# Fitting a minibinder to 6-carboxy-5,6,7,8-tetrahydropterin synthase

How do you grip a protein surface that mixes oily side chains with histidines and charges? Nonpolar groups favor being covered, while polar groups need new partners when they lose their water. That was the problem posed by this site on 6-carboxy-5,6,7,8-tetrahydropterin synthase from Candidatus Thioglobus sp. The structures and binding effects we will discuss were all computed, and would need experiments to confirm them.

Here is the target: MFVLKIVTDFASAHSLRDYPGDCARLHGHNWTVEMLVESEVLNDVGIAIDFREIKKQTKAVAKRLDHQYLNDIAPFDKLNPTAENIAKYFYEEVGQLINNQDVRVREVIIWETSRASVSYSQGKS

And here is the starting binder, 64 residues long: GYSSEDDDALFEIMIYLARKWLDNGGASSLTIEDYEYGLELAKDENPEAYKELKKLIKKIKKKQ

This is the structural model for those sequences.
Amino acid sequence: MFVLKIVTDFASAHSLRDYPGDCARLHGHNWTVEMLVESEVLNDVGIAIDFREIKKQTKAVAKRLDHQYLNDIAPFDKLNPTAENIAKYFYEEVGQLINNQDVRVREVIIWETSRASVSYSQGKS
Amino acid sequence: GYSSEDDDALFEIMIYLARKWLDNGGASSLTIEDYEYGLELAKDENPEAYKELKKLIKKIKKKQ
């Protein structure tokens, strides 16, 4: 099993609905996204998938959220824009862009700060 | 307490969204109260953001 990782980022503002404390108040973050993709298959030149393709599709999803008030952007107009829901969003949305017979999104890690992150994956691989 | 980097991100985003609203009547749900909160936060942290937010808030109030 090969696991490929790319790292990208985006900036957004958000508020947390129905959450007590200062973190609920309107604030911003520079989010770091780690996108982990897995494959058991290499092509004739020994590549599972081009890193540029993973980065391109991850950045395309990030661009939807970049410089936005997340509470206005579906699905976060209904779901709280928590690190957990953002991680799941990237997992599902990038998966729709790159998943195929040989290649799948394995895990997304969202860093809210340089010291706090959430990982999302579906089952063990 | 948020970090100065997180607050600078907020200011940049608020300035971007305020300009977009003024140009196109954009669909941001940020209120005048939200912008004034950002302005007060910028007052001691980011003089350039403070000046720009203050200017943009005046334009928003005039258009409303």

The binder's first helix lay across the target's Ala11 to Ala13, Leu26 to His29, His67 and Tyr69. A loop then reached the target's Asp72, and the second helix met its Arg25 and Leu26. A script chose the swaps, and each trial was built on and compared with the best design so far, which I'll call the template.

## Trial 1: A9I

With A9I, the binder was predicted to bind about as tightly as the template, which stayed in place. The binder's Ala9, on the first helix, had rested against the target's His29, and isoleucine reached Gly28 and Asn30 as well. Apparently there was room for more hydrocarbon here, but little reward.

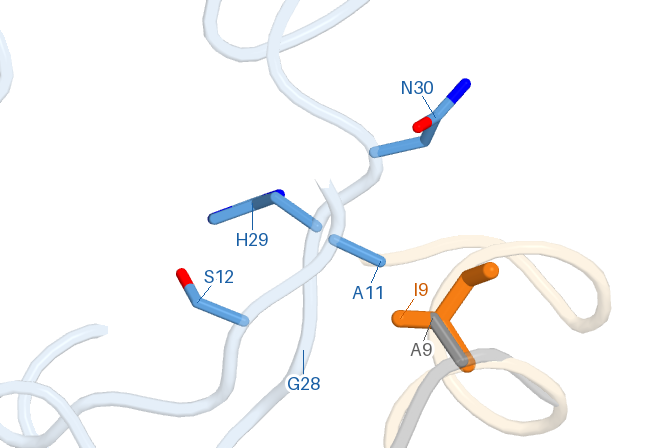
A9I near the target's Gly28, His29 and Asn30, with the old side chain gray, the new one orange and target residues blue. Each close-up shows one of several predicted models, with close polar atoms joined by dashes; the discussion ignores those that don't recur across predictions.

## Trial 2: L17A

The predicted affinity with L17A trailed the template's. Leu17, farther along that helix, had leaned on the target's Tyr69, whereas alanine made no lasting contact. New hydrogen bonds to the target's Asn30 appeared elsewhere, but evidently did not make up for the lost nonpolar cover.

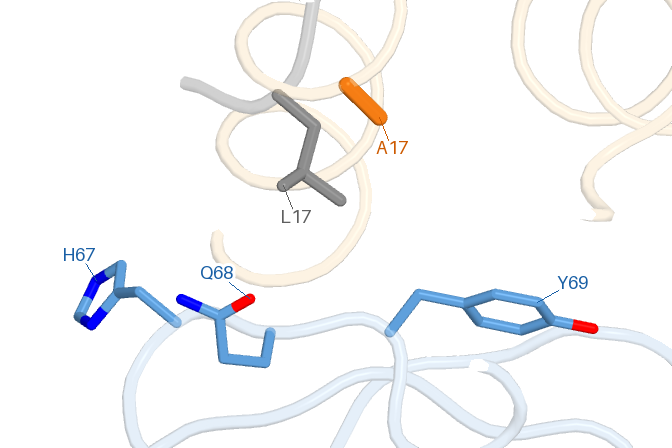
L17A beside the target's His67, Gln68 and Tyr69.

## Trial 3: I13Q

Carrying I13Q, the design was modelled as a far weaker binder. Its Ile13, midway along the first helix, had nestled against the target's Ala11, Ser12, Ala13 and His67. Glutamine added a hydrogen bond to His67 but lost Ala13. Burying an amide against this partly nonpolar patch probably cost more than the bond returned.

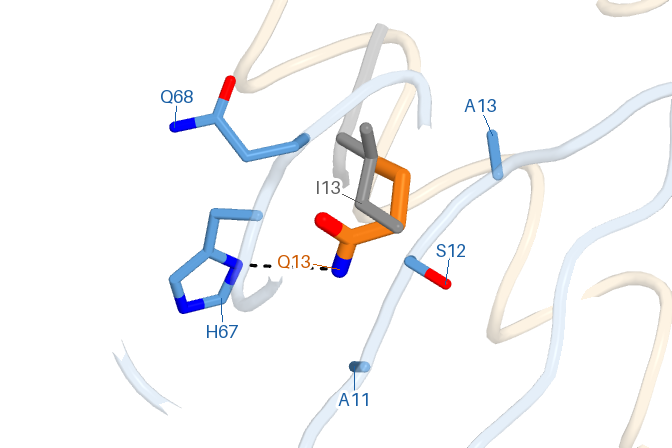
I13Q among the target's Ala11, Ser12, Ala13 and His67.

## Trial 4: A9N/Y37R

With A9N/Y37R, the binder was expected to bind much less tightly. Its Ala9 had touched the target's His29, and its Tyr37, on the second helix, had lain against the target's Arg25. No reliable complex emerged afterward. Arginine facing arginine might repel, but we cannot separate that from the asparagine's effect.

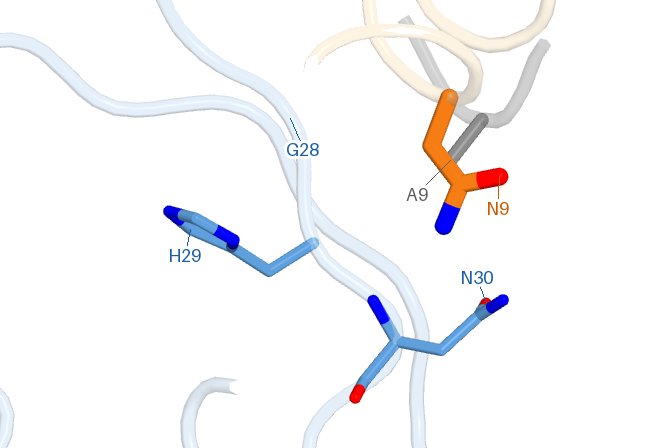
A9N near the target's Gly28, His29 and Asn30.

## Trial 5: I13M/L30F

One would expect the I13M/L30F variant to bind more weakly than the template. Methionine kept Ile13's partners, and phenylalanine kept the loop residue Leu30's contacts with the target's Leu26 and Tyr69. However, the binder's Ser29 lost its backbone hydrogen bond to the target's Asp72. Either new shape might have nudged the loop.

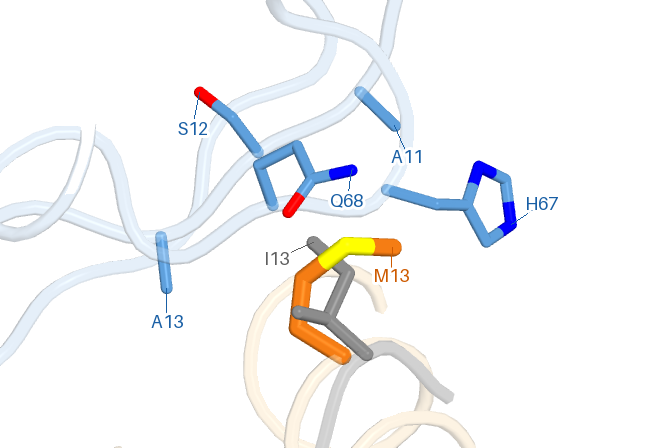
I13M beside the target's Ala11, Ser12, Ala13 and His67.

## Trial 6: I13F/D34N

The I13F/D34N variant bound far worse in the prediction. It put a bulky ring on the target's Ala11 to Ala13 patch and removed the charge from the binder's Asp34, a second-helix residue touching the target's Leu26. The binder could not be placed with confidence, and either swap might have been responsible.

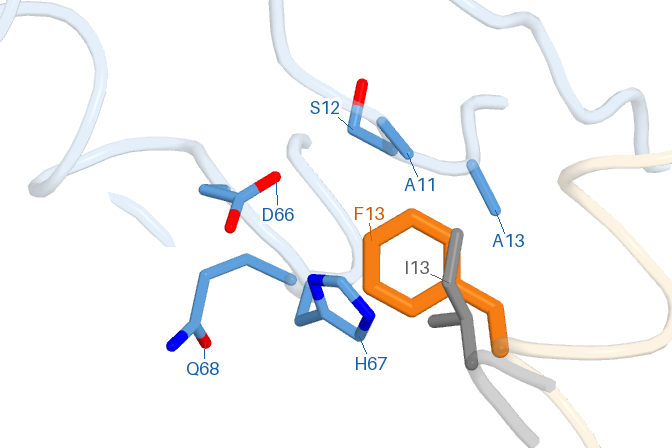
I13F near the target's Ala11, Ser12, Ala13 and His67.

## Trial 7: Y2E/L10I

Swapping in Y2E/L10I gave a much weaker predicted binder. Tyr2, in the binder's opening loop, had touched the target's His27 and hydrogen-bonded to its Asp22 backbone. Glutamate instead met the target's Leu16 and bonded to His29, close to the negative Glu112. On the first helix, isoleucine retained Leu10's contacts with the target's Leu26 and His27. Charge repulsion or the altered branching could have hurt.

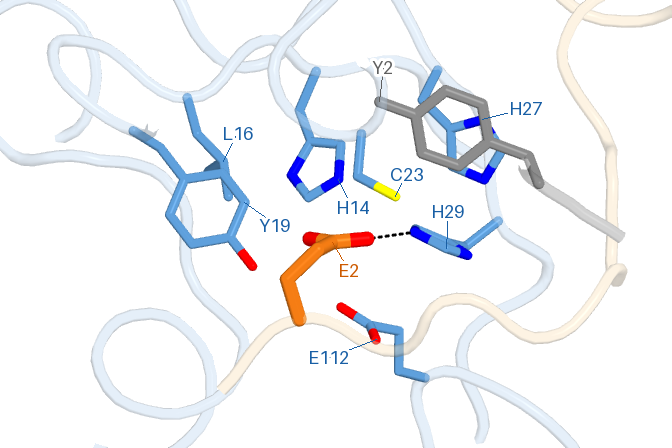
Y2E near the target's Leu16, His29 and Glu112, with the old binder laid onto the new pose.

## Trial 8: L10F

The computed affinity with L10F fell far below the template's. Phenylalanine kept the target's Leu26 and His27 and added Gly28, but the binder's Ile13 lost touch with the target's Ala13. Perhaps this spot suited leucine's shape closely, and the ring unseated the helix.

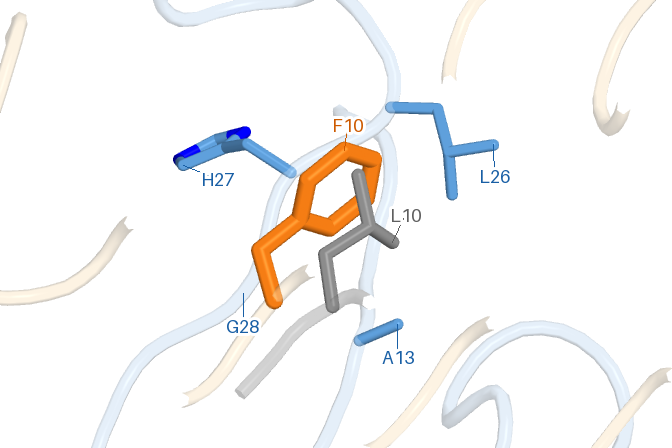
L10F among the target's Ala13, Leu26, His27 and Gly28.

## Trial 9: Y2H

Carrying Y2H, the binder was predicted to be little different from the template, and the swap was not kept. Histidine only grazed the target's Asp22, Leu26 and His27, so Tyr2's hydrogen bond and ring contact seemed to have contributed little.

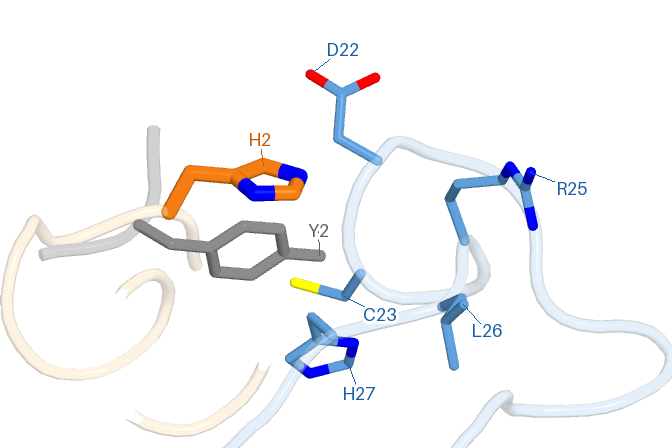
Y2H near the target's Asp22, Leu26 and His27.

## Trial 10: A9S

With A9S, the binder was expected to bind less tightly. Serine kept Ala9's contact with the target's His29, touched Gly28 and hydrogen-bonded to Asn30. Since isoleucine had been tolerated, the trouble was probably the cost of drying out a hydroxyl, or serine's poorer fit to a helix.

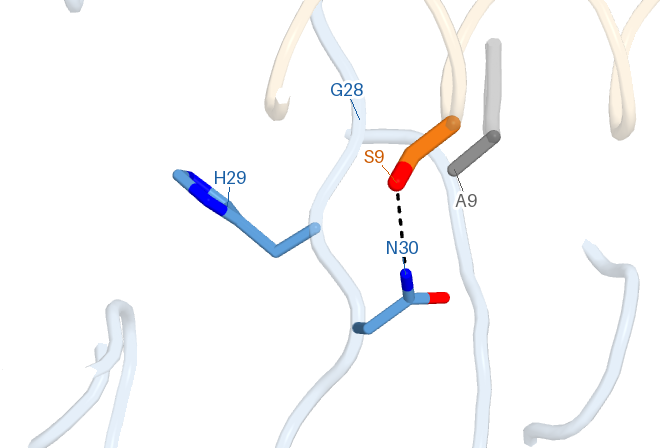
A9S beside the target's Gly28, His29 and Asn30.

## Trial 11: Y2L

One would expect the Y2L variant to bind about as tightly as the template, which again stood. Leucine touched the target's Cys23 and His27 without tyrosine's hydrogen bond to Asp22, another sign that this bond was dispensable.

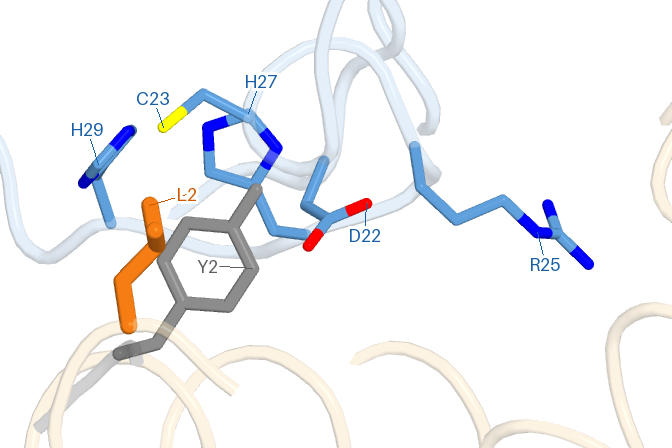
Y2L near the target's Asp22, Cys23 and His27.

## Trial 12: D34T

The D34T variant was computed to bind far worse. Threonine still touched the target's Leu26, though the binder's Leu30 no longer did. The swap also removed a negative charge near the target's Arg25, which may explain the drop better than the small contact changes do.

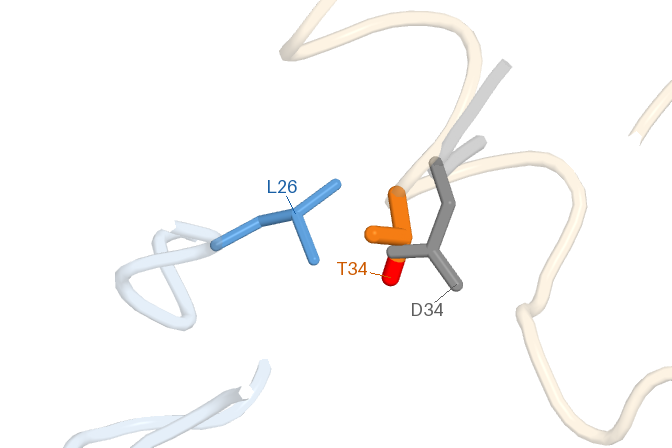
D34T beside the target's Leu26.

## Trial 13: M14Y

Swapping in M14Y left a far weaker binder in the prediction. Met14, on the first helix, had only brushed the target's Leu26, yet tyrosine yielded no trustworthy complex. That slight contact explains little; perhaps the ring disturbed the binder's own packing.

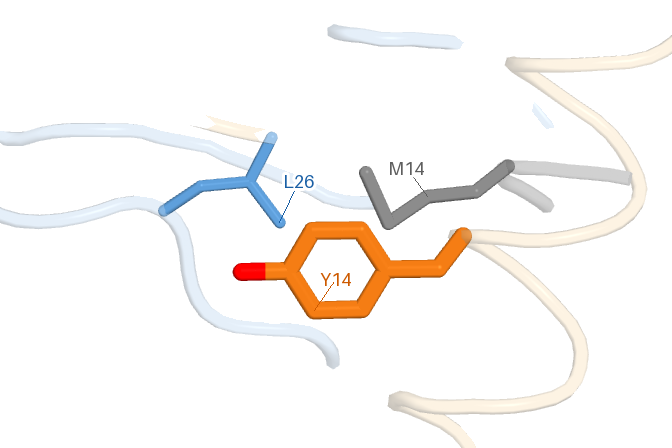
M14Y near the target's Leu26.

## Trial 14: Y2R/E12P

The modelled affinity with Y2R/E12P trailed the template's. Arginine gave up Tyr2's bond and merely skimmed the target's Asp22, Leu26 and His27. Proline nearly lost the contact that the binder's Glu12 had made with the target's His67. Proline disrupts helices, which makes it a suspect, but neither swap was tested alone.

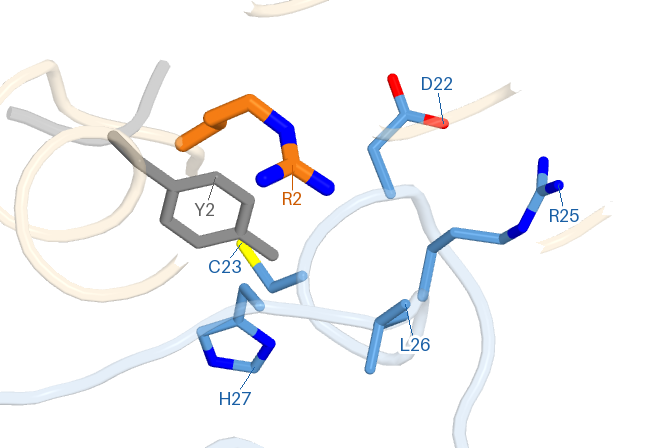
Y2R near the target's Asp22, Leu26 and His27.

## Trial 15: G38A

Carrying G38A, the design was predicted to be a stronger binder, and it became the template. Neither glycine nor alanine at this second-helix position made steady contact with the target. Alanine favors helices, so it may have steadied the fold. Elsewhere, the binder's Leu17 gained the target's Gln68 and its Ser28 bonded to Asp72, while its Leu30 left the target's Leu26.

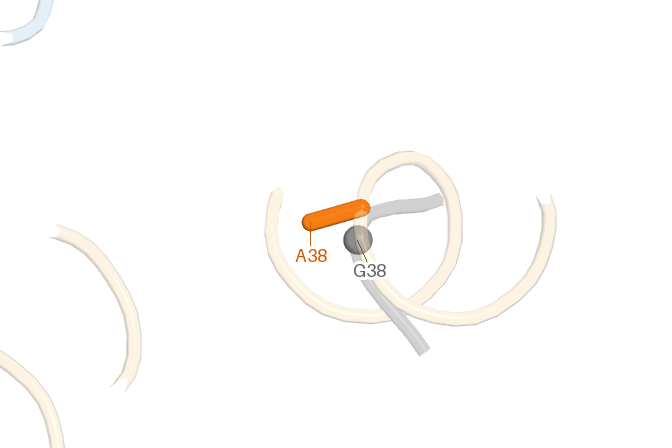
G38A, with no target residue close enough to be drawn.

## Trial 16: M14Q

With M14Q, the binder was expected to bind far less tightly than the new template. Its Met14 now rested on the target's Leu26, and so did glutamine, so lost contact was no explanation. Taken with the tyrosine result, this suggested a need for a flexible, nonpolar side chain.

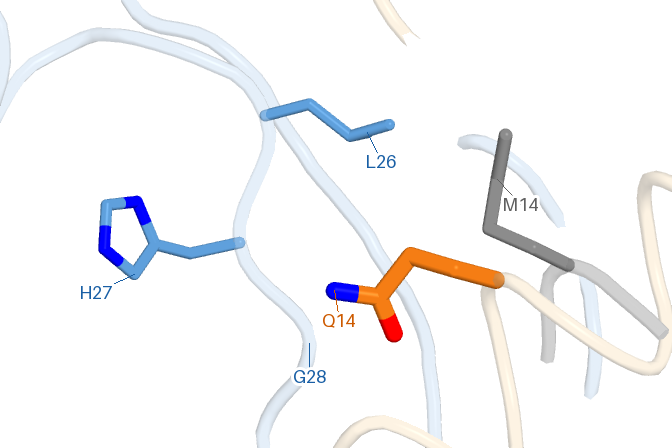
M14Q near the target's Leu26, His27 and Gly28.

## Trial 17: D34W

One would expect the D34W variant to bind much more weakly. In this template, the binder's Asp34 formed a salt bridge with the target's Arg25 and touched Leu26. Tryptophan lay against both but, like threonine, offered no charge. Extra surface apparently could not replace the ion pair.

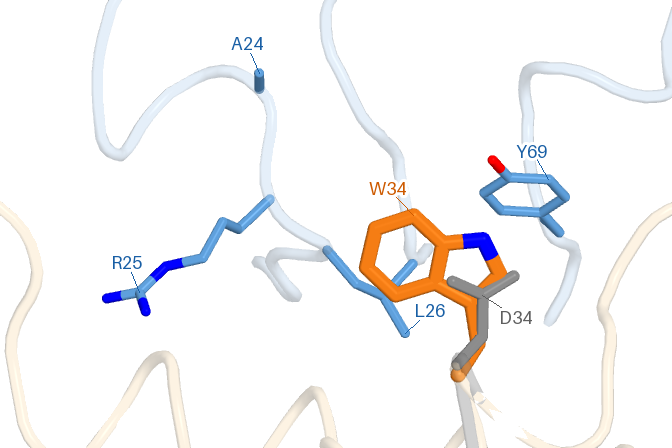
D34W beside the target's Arg25 and Leu26.

## Trial 18: Y2P/I13V

The Y2P/I13V variant was predicted to bind better, and it became the template. The binder's Tyr2 no longer had a steady partner, and proline found none. Valine kept Ile13's contacts with the target's Ala11, Ser12, Ala13 and His67, while the binder's Glu12 picked up contact with His67. A smaller branched side chain may have seated the helix better, or proline may have stiffened the tail; the credit cannot be divided.

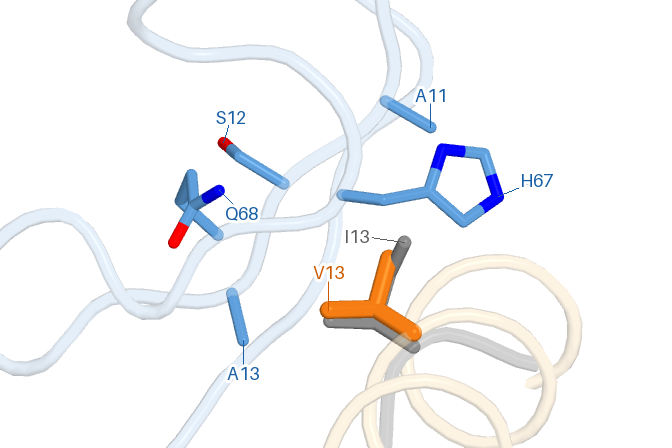
I13V among the target's Ala11, Ser12, Ala13 and His67.

## The final design

The best design overall carried Y2P/I13V/G38A. It was predicted to bind far better than the starting binder, with a confidently modelled interface.

Its sequence was: GPSSEDDDALFEVMIYLARKWLDNGGASSLTIEDYEYALELAKDENPEAYKELKKLIKKIKKKQ

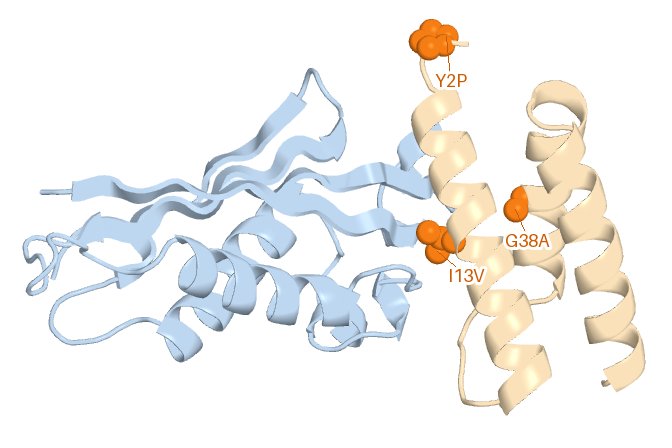
The whole final complex, with the target pale blue, the binder pale orange and the side chains that differ from the start as orange spheres.

## What this target wants from a binder

The predictions favored a well-fitted nonpolar face on the binder's first helix: Leu10 on the target's Leu26 and His27, valine or isoleucine at 13 on its Ala11 to Ala13 patch, Met14 on its Leu26, and Leu17 on its Tyr69. Binder position 9 accepted alanine or isoleucine.

Around that face, they favored a negative charge at binder position 34, opposite the target's Arg25, and helix-friendly alanine at 38, while position 2 was fairly forgiving. The final model also had hydrogen bonds from the binder's Asp6 to the target's His29, Glu12 to His67, and Ser28 and Ser29 to Asp72. The binder's Tyr16, Leu30 and Tyr37 covered the target's His67, Tyr69 and Arg25, respectively. None of those binder residues was swapped alone.

The predictions argued against polar side chains at binder positions 9, 13 and 14, aromatic rings at 10 and 14, trimming Leu17, and neutralizing Asp34. Paired swaps also cast doubt on a ring at 13, proline at 12, arginine at 37 and an acid near the target's Glu112. Throughout, they favored the right shape and polarity over simply adding contacts.